# Designing a minibinder for a CBM-cenC domain

The target is a CBM-cenC domain-containing protein from Bacillota; the sequence used here may be a single domain of it.

Target sequence: MSKKGKQQHNITGPAAWQTMSAGVRKSKEYYKKDKAGWGKIFGEVDIVSTDNEESQVETEGVKKNYFARFLSPMSGIVQAVQTQIKPEQRYEVGFDVATSSRAGVLATTVTFFNDAKKPVGLPSSTGVKLSTLEPDSYSPVSFVTRPAPEGAVSAQLTFTVFGAEYQKVVDLDKVALKEIS

Starting binder, 72 residues: QLSLDDDIIEEFLELLIKMLKDNKEKGKQFLKIFIKLHFNDDSKKEFKKKVKKFFIKNGYPEFLDDVLEVFD

A model of the two together, with the target as the first chain:
């Protein structure tokens, strides 16, 4: 649906990182599970590929490194968590963030869902004030979720940027969620 | 900290007021999306209380009804 006019670029890579341009235009689509990766919920966000030396070894399974670039002062993305969700399990969320913005917040939330696709339990969130980050490099951020509640079978991971400076980007990379003992 | 801190919430609400002054329907839509992304039915009850308190304290009664109805 959405297209960049004369642009011929295609983002190729693991399904988990591809931008769902069509999904970004309707707010209800941000909670649908898709098989491809990040859903853009609002604002302007690009999923940007980088060169990756490991791609030369695994042609069929080429892993392309992608990062999310939040281009607007208010923007949000969501992804269905690929990890099997187990009740009572806690998960560590980790990511790298880079920005030169001296204002605004990156808010991150994990929400657990039951088999009827309804949220269960309290979500686990953290907020990062962008002004506290070193402007020339990625800063690692992590937090540990609440234990997944009874009935939890899946989860969504959401990132929202708000209040960022105009013409400053927020780059998000190396997003991972893993079980912890 | 497993919930958004009060200072993060206040920063969001200050931005929301600016958006509501510019375009009320866009501000309400932004609030609705933010709630869906970061809260569930239980935690949004506490968020609703903070929103009400903030708008009353900061003197924006003209937006209060519109903002609170987003939580319905």
């Amino acid at each position: 649906m959405s297209k960049k006019g004369k642009q011929q670029h295609n983002i190729t890579g693991p399904a988990a990182w591809q931008t769902m341009s069509a999904g970004v235009r309707k707010s209800k689509e941000y909670y649908k599970k898709d098989k491809a990766g990040w859903g853009k919920i609002f604002g302007e966000v690009d999923i940007v590929s980088t060169d990756n030396e490991e791609s030369q070894v695994e042609t069929e399974g080429v892993k392309k490194n992608y990062f999310a670039r939040f281009l607007s002062p208010m923007s949000g993305i969501v992804q269905a968590v690929q990890t099997q969700i187990k009740p009572e399990q806690r998960y560590e969320v980790g990511f790298d963030v880079a920005t030169s913005s001296r204002a605004g917040v990156l808010a991150t939330t994990v929400t657990f869902f039951n088999d009827a696709k309804k949220p269960v339990g309290l979500p686990s969130s953290t907020g990062v004030k962008l002004s506290t980050l070193e402007p020339d490099s990625y800063s690692p951020v992590s937090f540990v979720t609440r234990p997944a509640p009874e009935g939890a079978v899946s989860a969504q991971l959401t990132f929202t940027v708000f209040g960022a400076e105009y013409q400053k980007v927020v780059d998000l990379d190396k997003v991972a969620l893993k079980e912890i003992s | 900290q497993l919930s958004l801190d009060d200072d993060i919430i206040e920063e969001f609400l200050e931005l929301l007021i600016k958006m509501l002054k510019d375009n009320k329907e866009k501000g309400k839509q932004f609030l609705k999306i933010f709630i869906k992304l970061h809260f569930n039915d239980d935690s949004k009850k506490e968020f609703k209380k903070k929103v009400k308190k903030f708008f009353i304290k900061n003197g924006y009664p003209e937006f209060l009804d519109d903002v609170l109805e987003v939580f319905d």

The site is mostly a face of beta strands with adjoining loops. The binder's helices 1 and 2 lie across target residues including Phe42, Met74, Val105 and Phe162, while its N-terminal loop runs beside the strand carrying target Ser125. Every structure and binding effect described here is a computational prediction, not a measurement. The starting binder serves as the initial running best.

## Helix 2 and the N-terminal loop

Problem: Alanine goes in place of the binder's Gly27, a helix 2 residue with no lasting target contact. What happens?

Solution: Predicted binding is about the same, and the edit is not kept. Ala27 also stays clear of the target. Alanine generally suits helices better than glycine, but no benefit shows here.

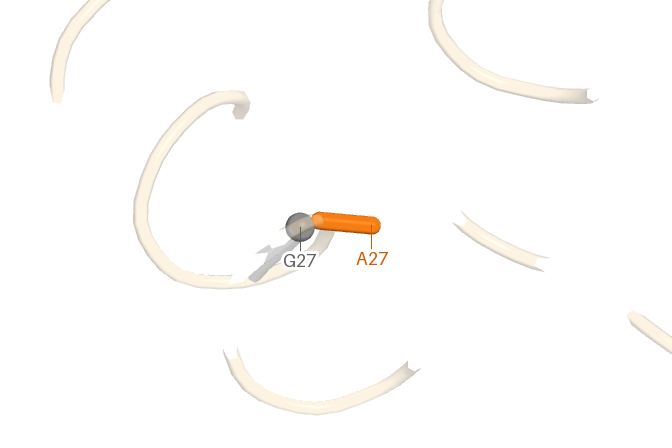
Alanine in place of Gly27, with the old side chain gray and the new one orange; target residues would be blue, but none is close enough to draw. Only one of the repeated predictions is pictured each time, with dashes for its possible hydrogen bonds; some don't hold up in repeat predictions, and the text doesn't count them.

Problem: Isoleucine goes in place of binder Leu4, which rests on target Ser125 and Thr126, and glycine in place of Asp42, which grazes target Leu122 from helix 3. How does the design fare?

Solution: It is a far poorer predicted binder, and both edits are dropped. No reliable pose emerges. Isoleucine's branching could crowd the strand, or glycine could loosen helix 3, but the two effects cannot be separated.

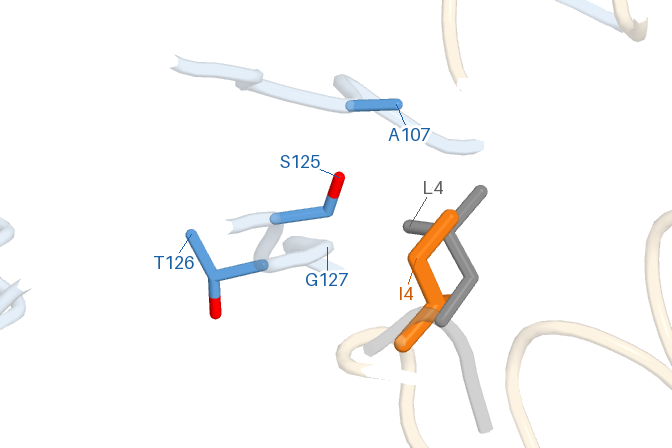
Isoleucine in place of Leu4, with target Ala107, Ser125, Thr126 and Gly127.

Problem: Binder Leu2 lies against target Thr145 and Arg146 and makes a backbone-to-backbone hydrogen bond with Ser125. What does arginine in its place do?

Solution: This better predicted binder becomes the running best. Arg2 keeps the backbone bond, packs against target Ser125 and Phe143, and hydrogen-bonds to Thr126. A polar side chain may suit this largely polar edge better than leucine.

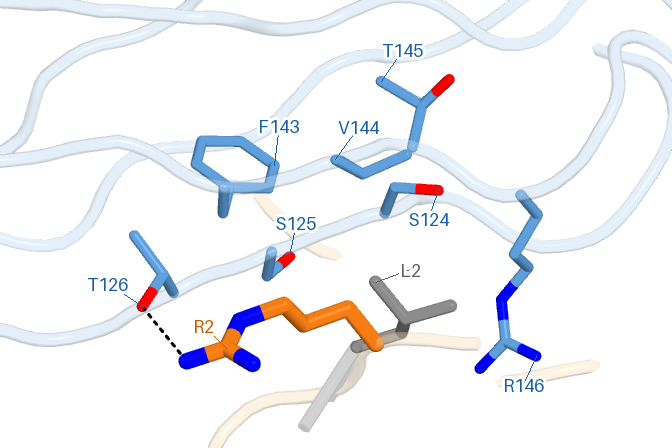
Arginine in place of Leu2, with target Ser124 to Thr126 and Phe143 to Arg146.

Problem: The binder's Phe34, in helix 2, sits against target Phe162. What follows from leucine in its place?

Solution: The result is a far poorer predicted binder, so Phe34 stays. Leucine still touches Phe162, but surrounding contacts shift: binder Phe12 gains target Val105 while Ile8 loses it, and Asp7 loses its salt bridge to target Lys129. The larger, flat ring probably helps seat the helices.

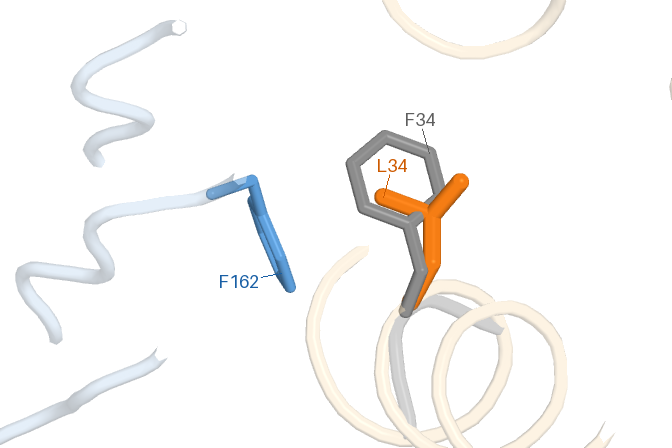
Leucine in place of Phe34 beside target Phe162, with the old binder laid onto the new pose.

Problem: Phenylalanine goes in place of binder Leu4, the loop residue on target Ser125 and Thr126. How does it compare?

Solution: The design is a far better predicted binder and takes over as the running best. Phe4 retains both contacts and reaches target Ala107, while binder Ser3 gains a hydrogen bond to target Arg146. The ring likely fills space that the small target side chains leave open.

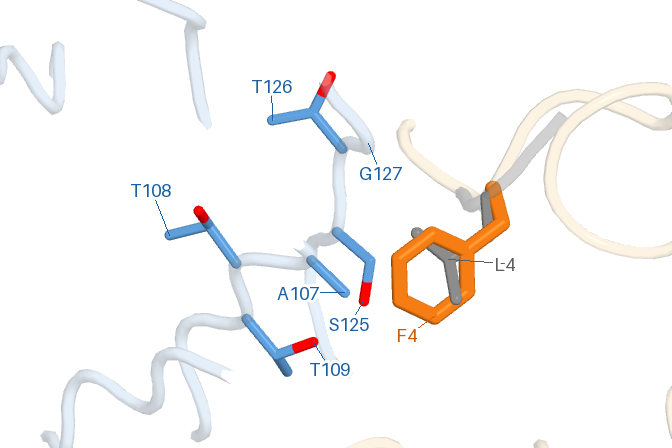
Phenylalanine in place of Leu4, with target Ala107 to Thr109 and Ser125 to Gly127.

## The loop contacts

Problem: Binder Ser3 hydrogen-bonds to target Arg146. What is the effect of proline in its place?

Solution: Proline makes a far poorer predicted binder and is rejected. Pro3 only brushes target Ser125 and Thr126, and binder Arg2 loses its backbone bond to Ser125. Proline's rigid ring probably prevents the loop from lining up with that strand.

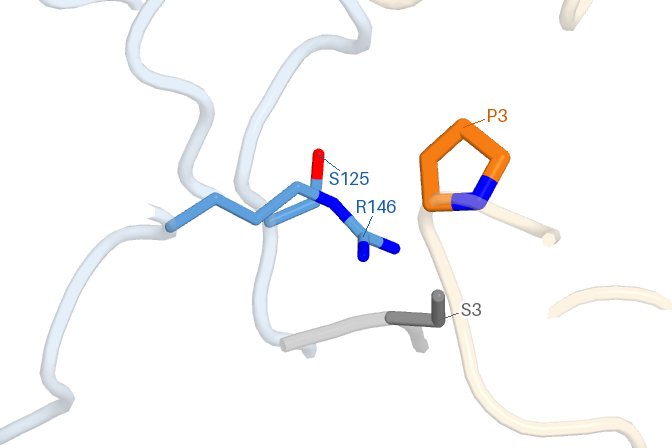
Proline in place of Ser3, with target Ser125 and Arg146.

Problem: Arginine goes in place of binder Phe39, which makes glancing contact with target Pro123 from the loop after helix 2. Does it matter?

Solution: This is a far poorer predicted binder, and Phe39 remains. Arg39 touches Pro123 just as lightly, so its own contacts do not explain the drop. Binder Asp7 and Phe30 lose packing on target Lys129 and Phe42, respectively, hinting that the ring supports the binder's shape.

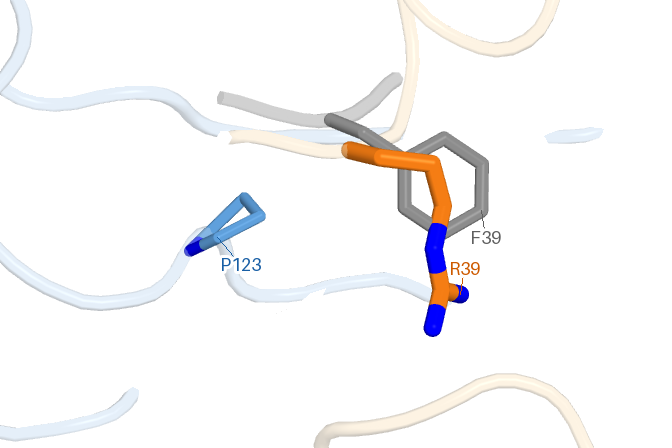
Arginine in place of Phe39, with target Pro123.

Problem: In the running best, Arg2 lies against target Ser124 and Phe143 and pairs its backbone with Ser125. What about asparagine in its place?

Solution: The two are comparable predicted binders, and Arg2 is retained. Asn2 preserves the pairing, packs on target Ser124 and Arg146, and hydrogen-bonds to the Val144 backbone, although binder Ser3 loses its bond to Arg146. Positive charge seems unnecessary at position 2.

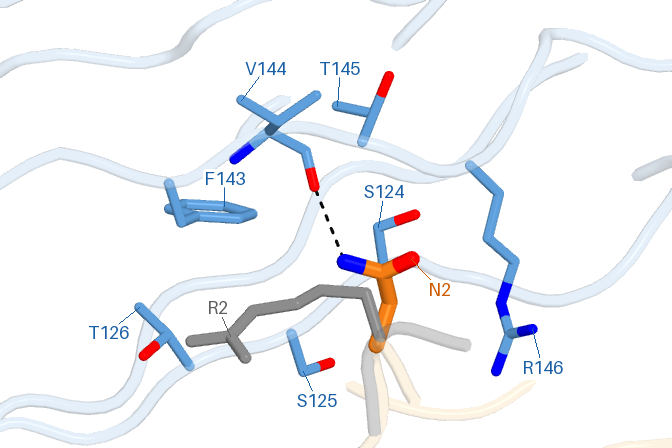
Asparagine in place of Arg2, with target Ser124 to Thr126 and Phe143 to Arg146.

Problem: Serine goes in place of binder Gln1, which only skims target Arg146. What changes?

Solution: Predicted binding hardly moves, so the running best stands. Ser1 is equally peripheral, and this terminal side chain probably contributes little.

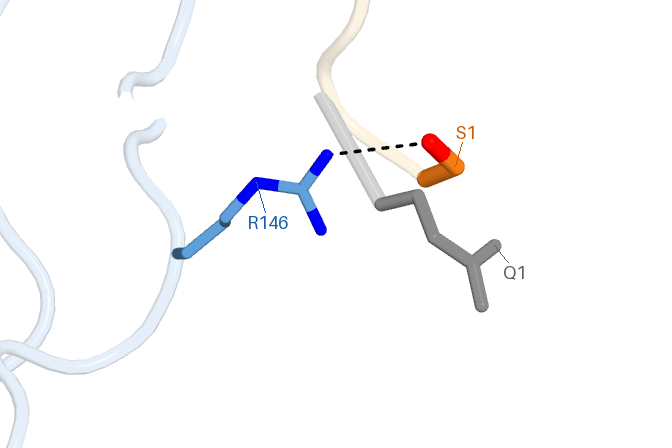
Serine in place of Gln1, with target Arg146.

## The helices across the strands

Problem: Binder Ile33, in helix 2, leans on target Phe42. How does serine in its place fare?

Solution: It gives a similar predicted binder and is not adopted. Ser33 still meets Phe42, while binder Leu37 gains target Gly76 and His38 gains target Thr108 and Thr158. A large hydrophobic side chain appears optional here.

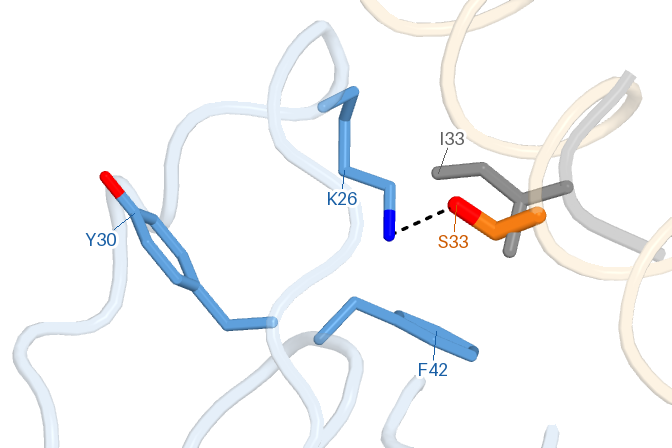
Serine in place of Ile33, with target Lys26, Tyr30 and Phe42.

Problem: Phenylalanine goes in place of binder Leu15, which touches target Met74 and Phe162 from helix 1. Tyrosine also goes in place of Leu37, which touches target Ile41, Phe42 and Thr158 from helix 2. What is the result?

Solution: Together they make a better predicted binder, the new running best. Phe15 adds target Pro73 and Gly163 to its contacts, and Tyr37 trades target Phe42 for Val78 and Gln156. The larger rings plausibly cover more surface, but neither can be credited alone.

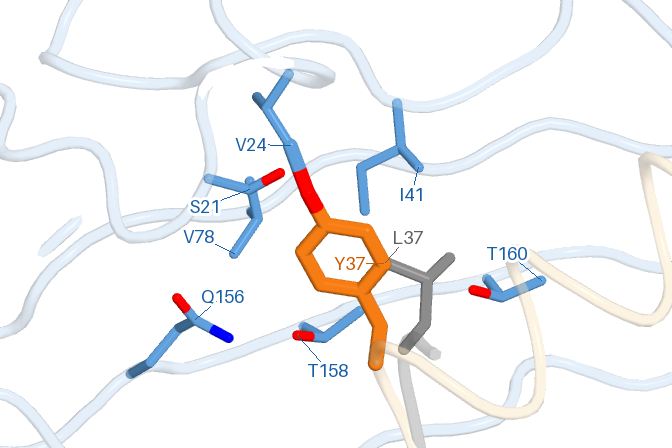
Tyrosine in place of Leu37, with target residues including Ile41, Val78, Gln156 and Thr158.

Problem: Binder Lys36, in helix 2, has no persistent target contact. What does tyrosine in its place do?

Solution: The design is neither a better nor a poorer predicted binder, and Lys36 stays. Tyr36 reaches target Thr12 and Gly13, outside the main site, where extra contact apparently adds little.

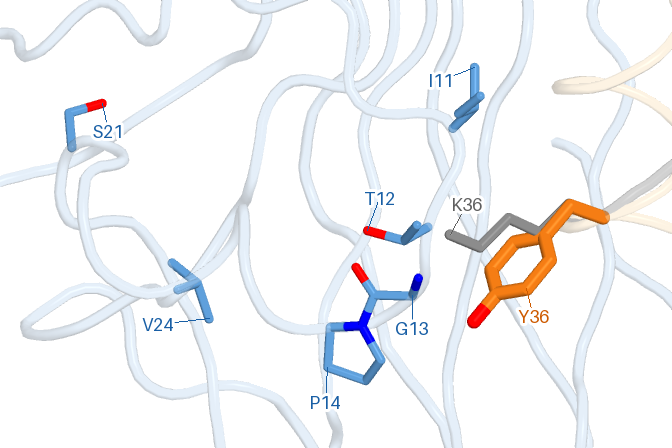
Tyrosine in place of Lys36, with target residues including Thr12 and Gly13.

Problem: Lysine goes in place of binder Ile33, which now contacts target Ile41 and Phe42. How does the design compare?

Solution: Predicted binding stays level, and the edit is set aside. Lys33 keeps both contacts, probably through its hydrocarbon stem. Like the serine result, this suggests a tolerant position at the rim.

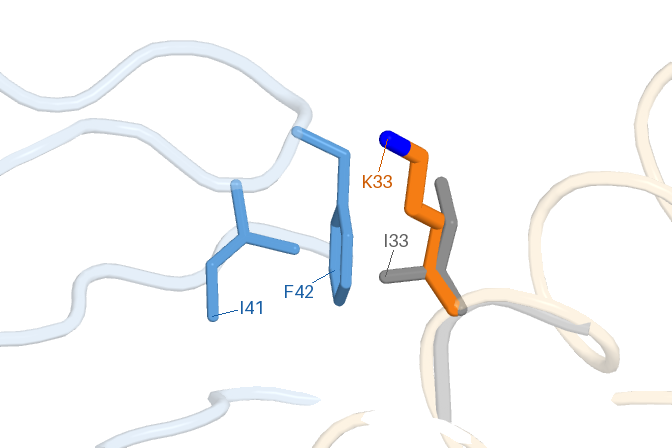
Lysine in place of Ile33, with target Ile41 and Phe42.

## Around target Val105 and Phe162

Problem: Binder Glu11, in helix 1, packs against target Val105 and Phe162. What happens with aspartate in its place?

Solution: An equivalent predicted binder results, so Glu11 stays. The shorter Asp11 gives up that packing and forms a salt bridge with target Lys129. The gain and loss may cancel.

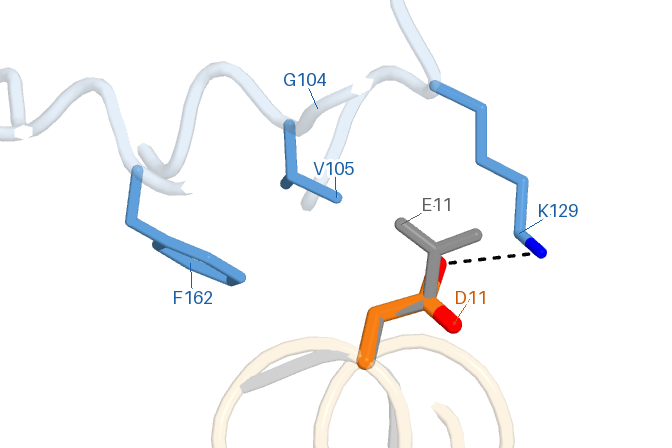
Aspartate in place of Glu11, with target Gly104, Val105, Lys129 and Phe162.

Problem: Aspartate again goes in place of binder Glu11, over target Val105 and Phe162, now with valine in place of Lys50, a helix 3 residue lacking regular target contact. What does the pair do?

Solution: Predicted binding is again much the same, and neither edit is kept. Asp11 bridges to target Lys129, and Val50 stays off the interface. Since aspartate alone behaves similarly, valine seems neutral.

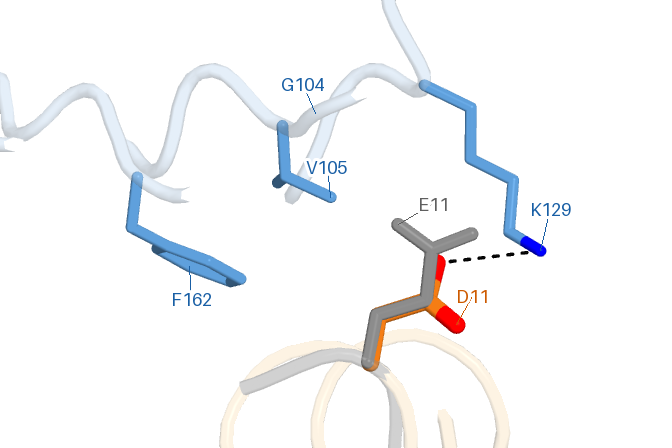
Aspartate in place of Glu11 in the double edit, with target Gly104, Val105, Lys129 and Phe162.

Problem: Methionine goes in place of binder Phe30, which covers target Phe42, Met74, Thr160 and Phe162. Leucine goes in place of Tyr37, which meets target Ile41, Val78, Gln156 and Thr158. What follows?

Solution: This design roughly matches the running best as a predicted binder and does not replace it. Met30 holds target Met74 and Phe162, while Leu37 contacts Ile41, Phe42 and Thr158. Binder Asp7 loses its salt bridge, but Phe4 and Ile8 gain target Gly127 and Val128, respectively. Such repacking may compensate, and neither replaced ring appears essential in this combination.

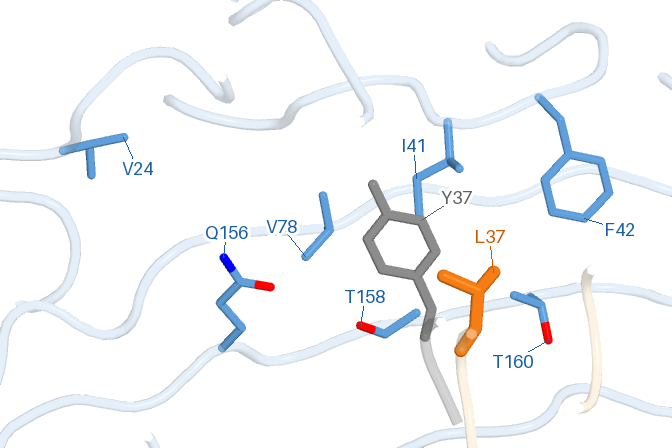
Leucine in place of Tyr37, with target residues including Ile41, Phe42, Val78, Gln156 and Thr158.

## What the target wants from a binder

The overall best design carries Arg2, Phe4, Phe15 and Tyr37. It is a far better predicted binder than the start, with a confidently modelled interface.

Final sequence: QRSFDDDIIEEFLEFLIKMLKDNKEKGKQFLKIFIKYHFNDDSKKEFKKKVKKFFIKNGYPEFLDDVLEVFD

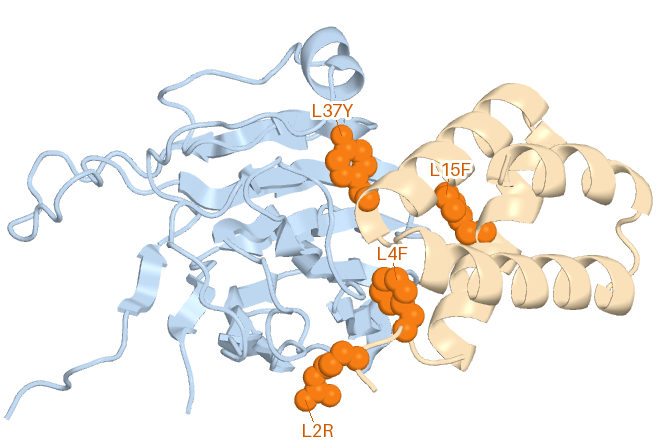
The final complex, with the target pale blue, the binder pale orange and side chains that differ from the start as orange spheres.

At the strand edge, the predictions favor backbone pairing between binder position 2 and target Ser125, with a polar side chain such as arginine or asparagine. Phenylalanine at position 4, over target Ala107, Ser125 and Thr126, gives the clearest gain.

Across the strands, they favor hydrophobic cover for target Met74 and Phe162, especially binder Phe34 against Phe162. Phe15 and Tyr37 help as a pair, although methionine at 30 with leucine at 37 does about as well. Binder His38 hydrogen-bonds to target Thr109 and Thr160, and Asn40 to the target Gly121 backbone, but neither is tested by an edit.

Binder positions 1, 11, 27, 33, 36 and 50 tolerate the replacements tried. The predictions argue against proline at 3, leucine at 34, arginine at 39, and isoleucine at 4 combined with glycine at 42. They favor keeping the loop's backbone pairing and the rings of Phe34 and Phe39, even though Phe39 hardly meets the target.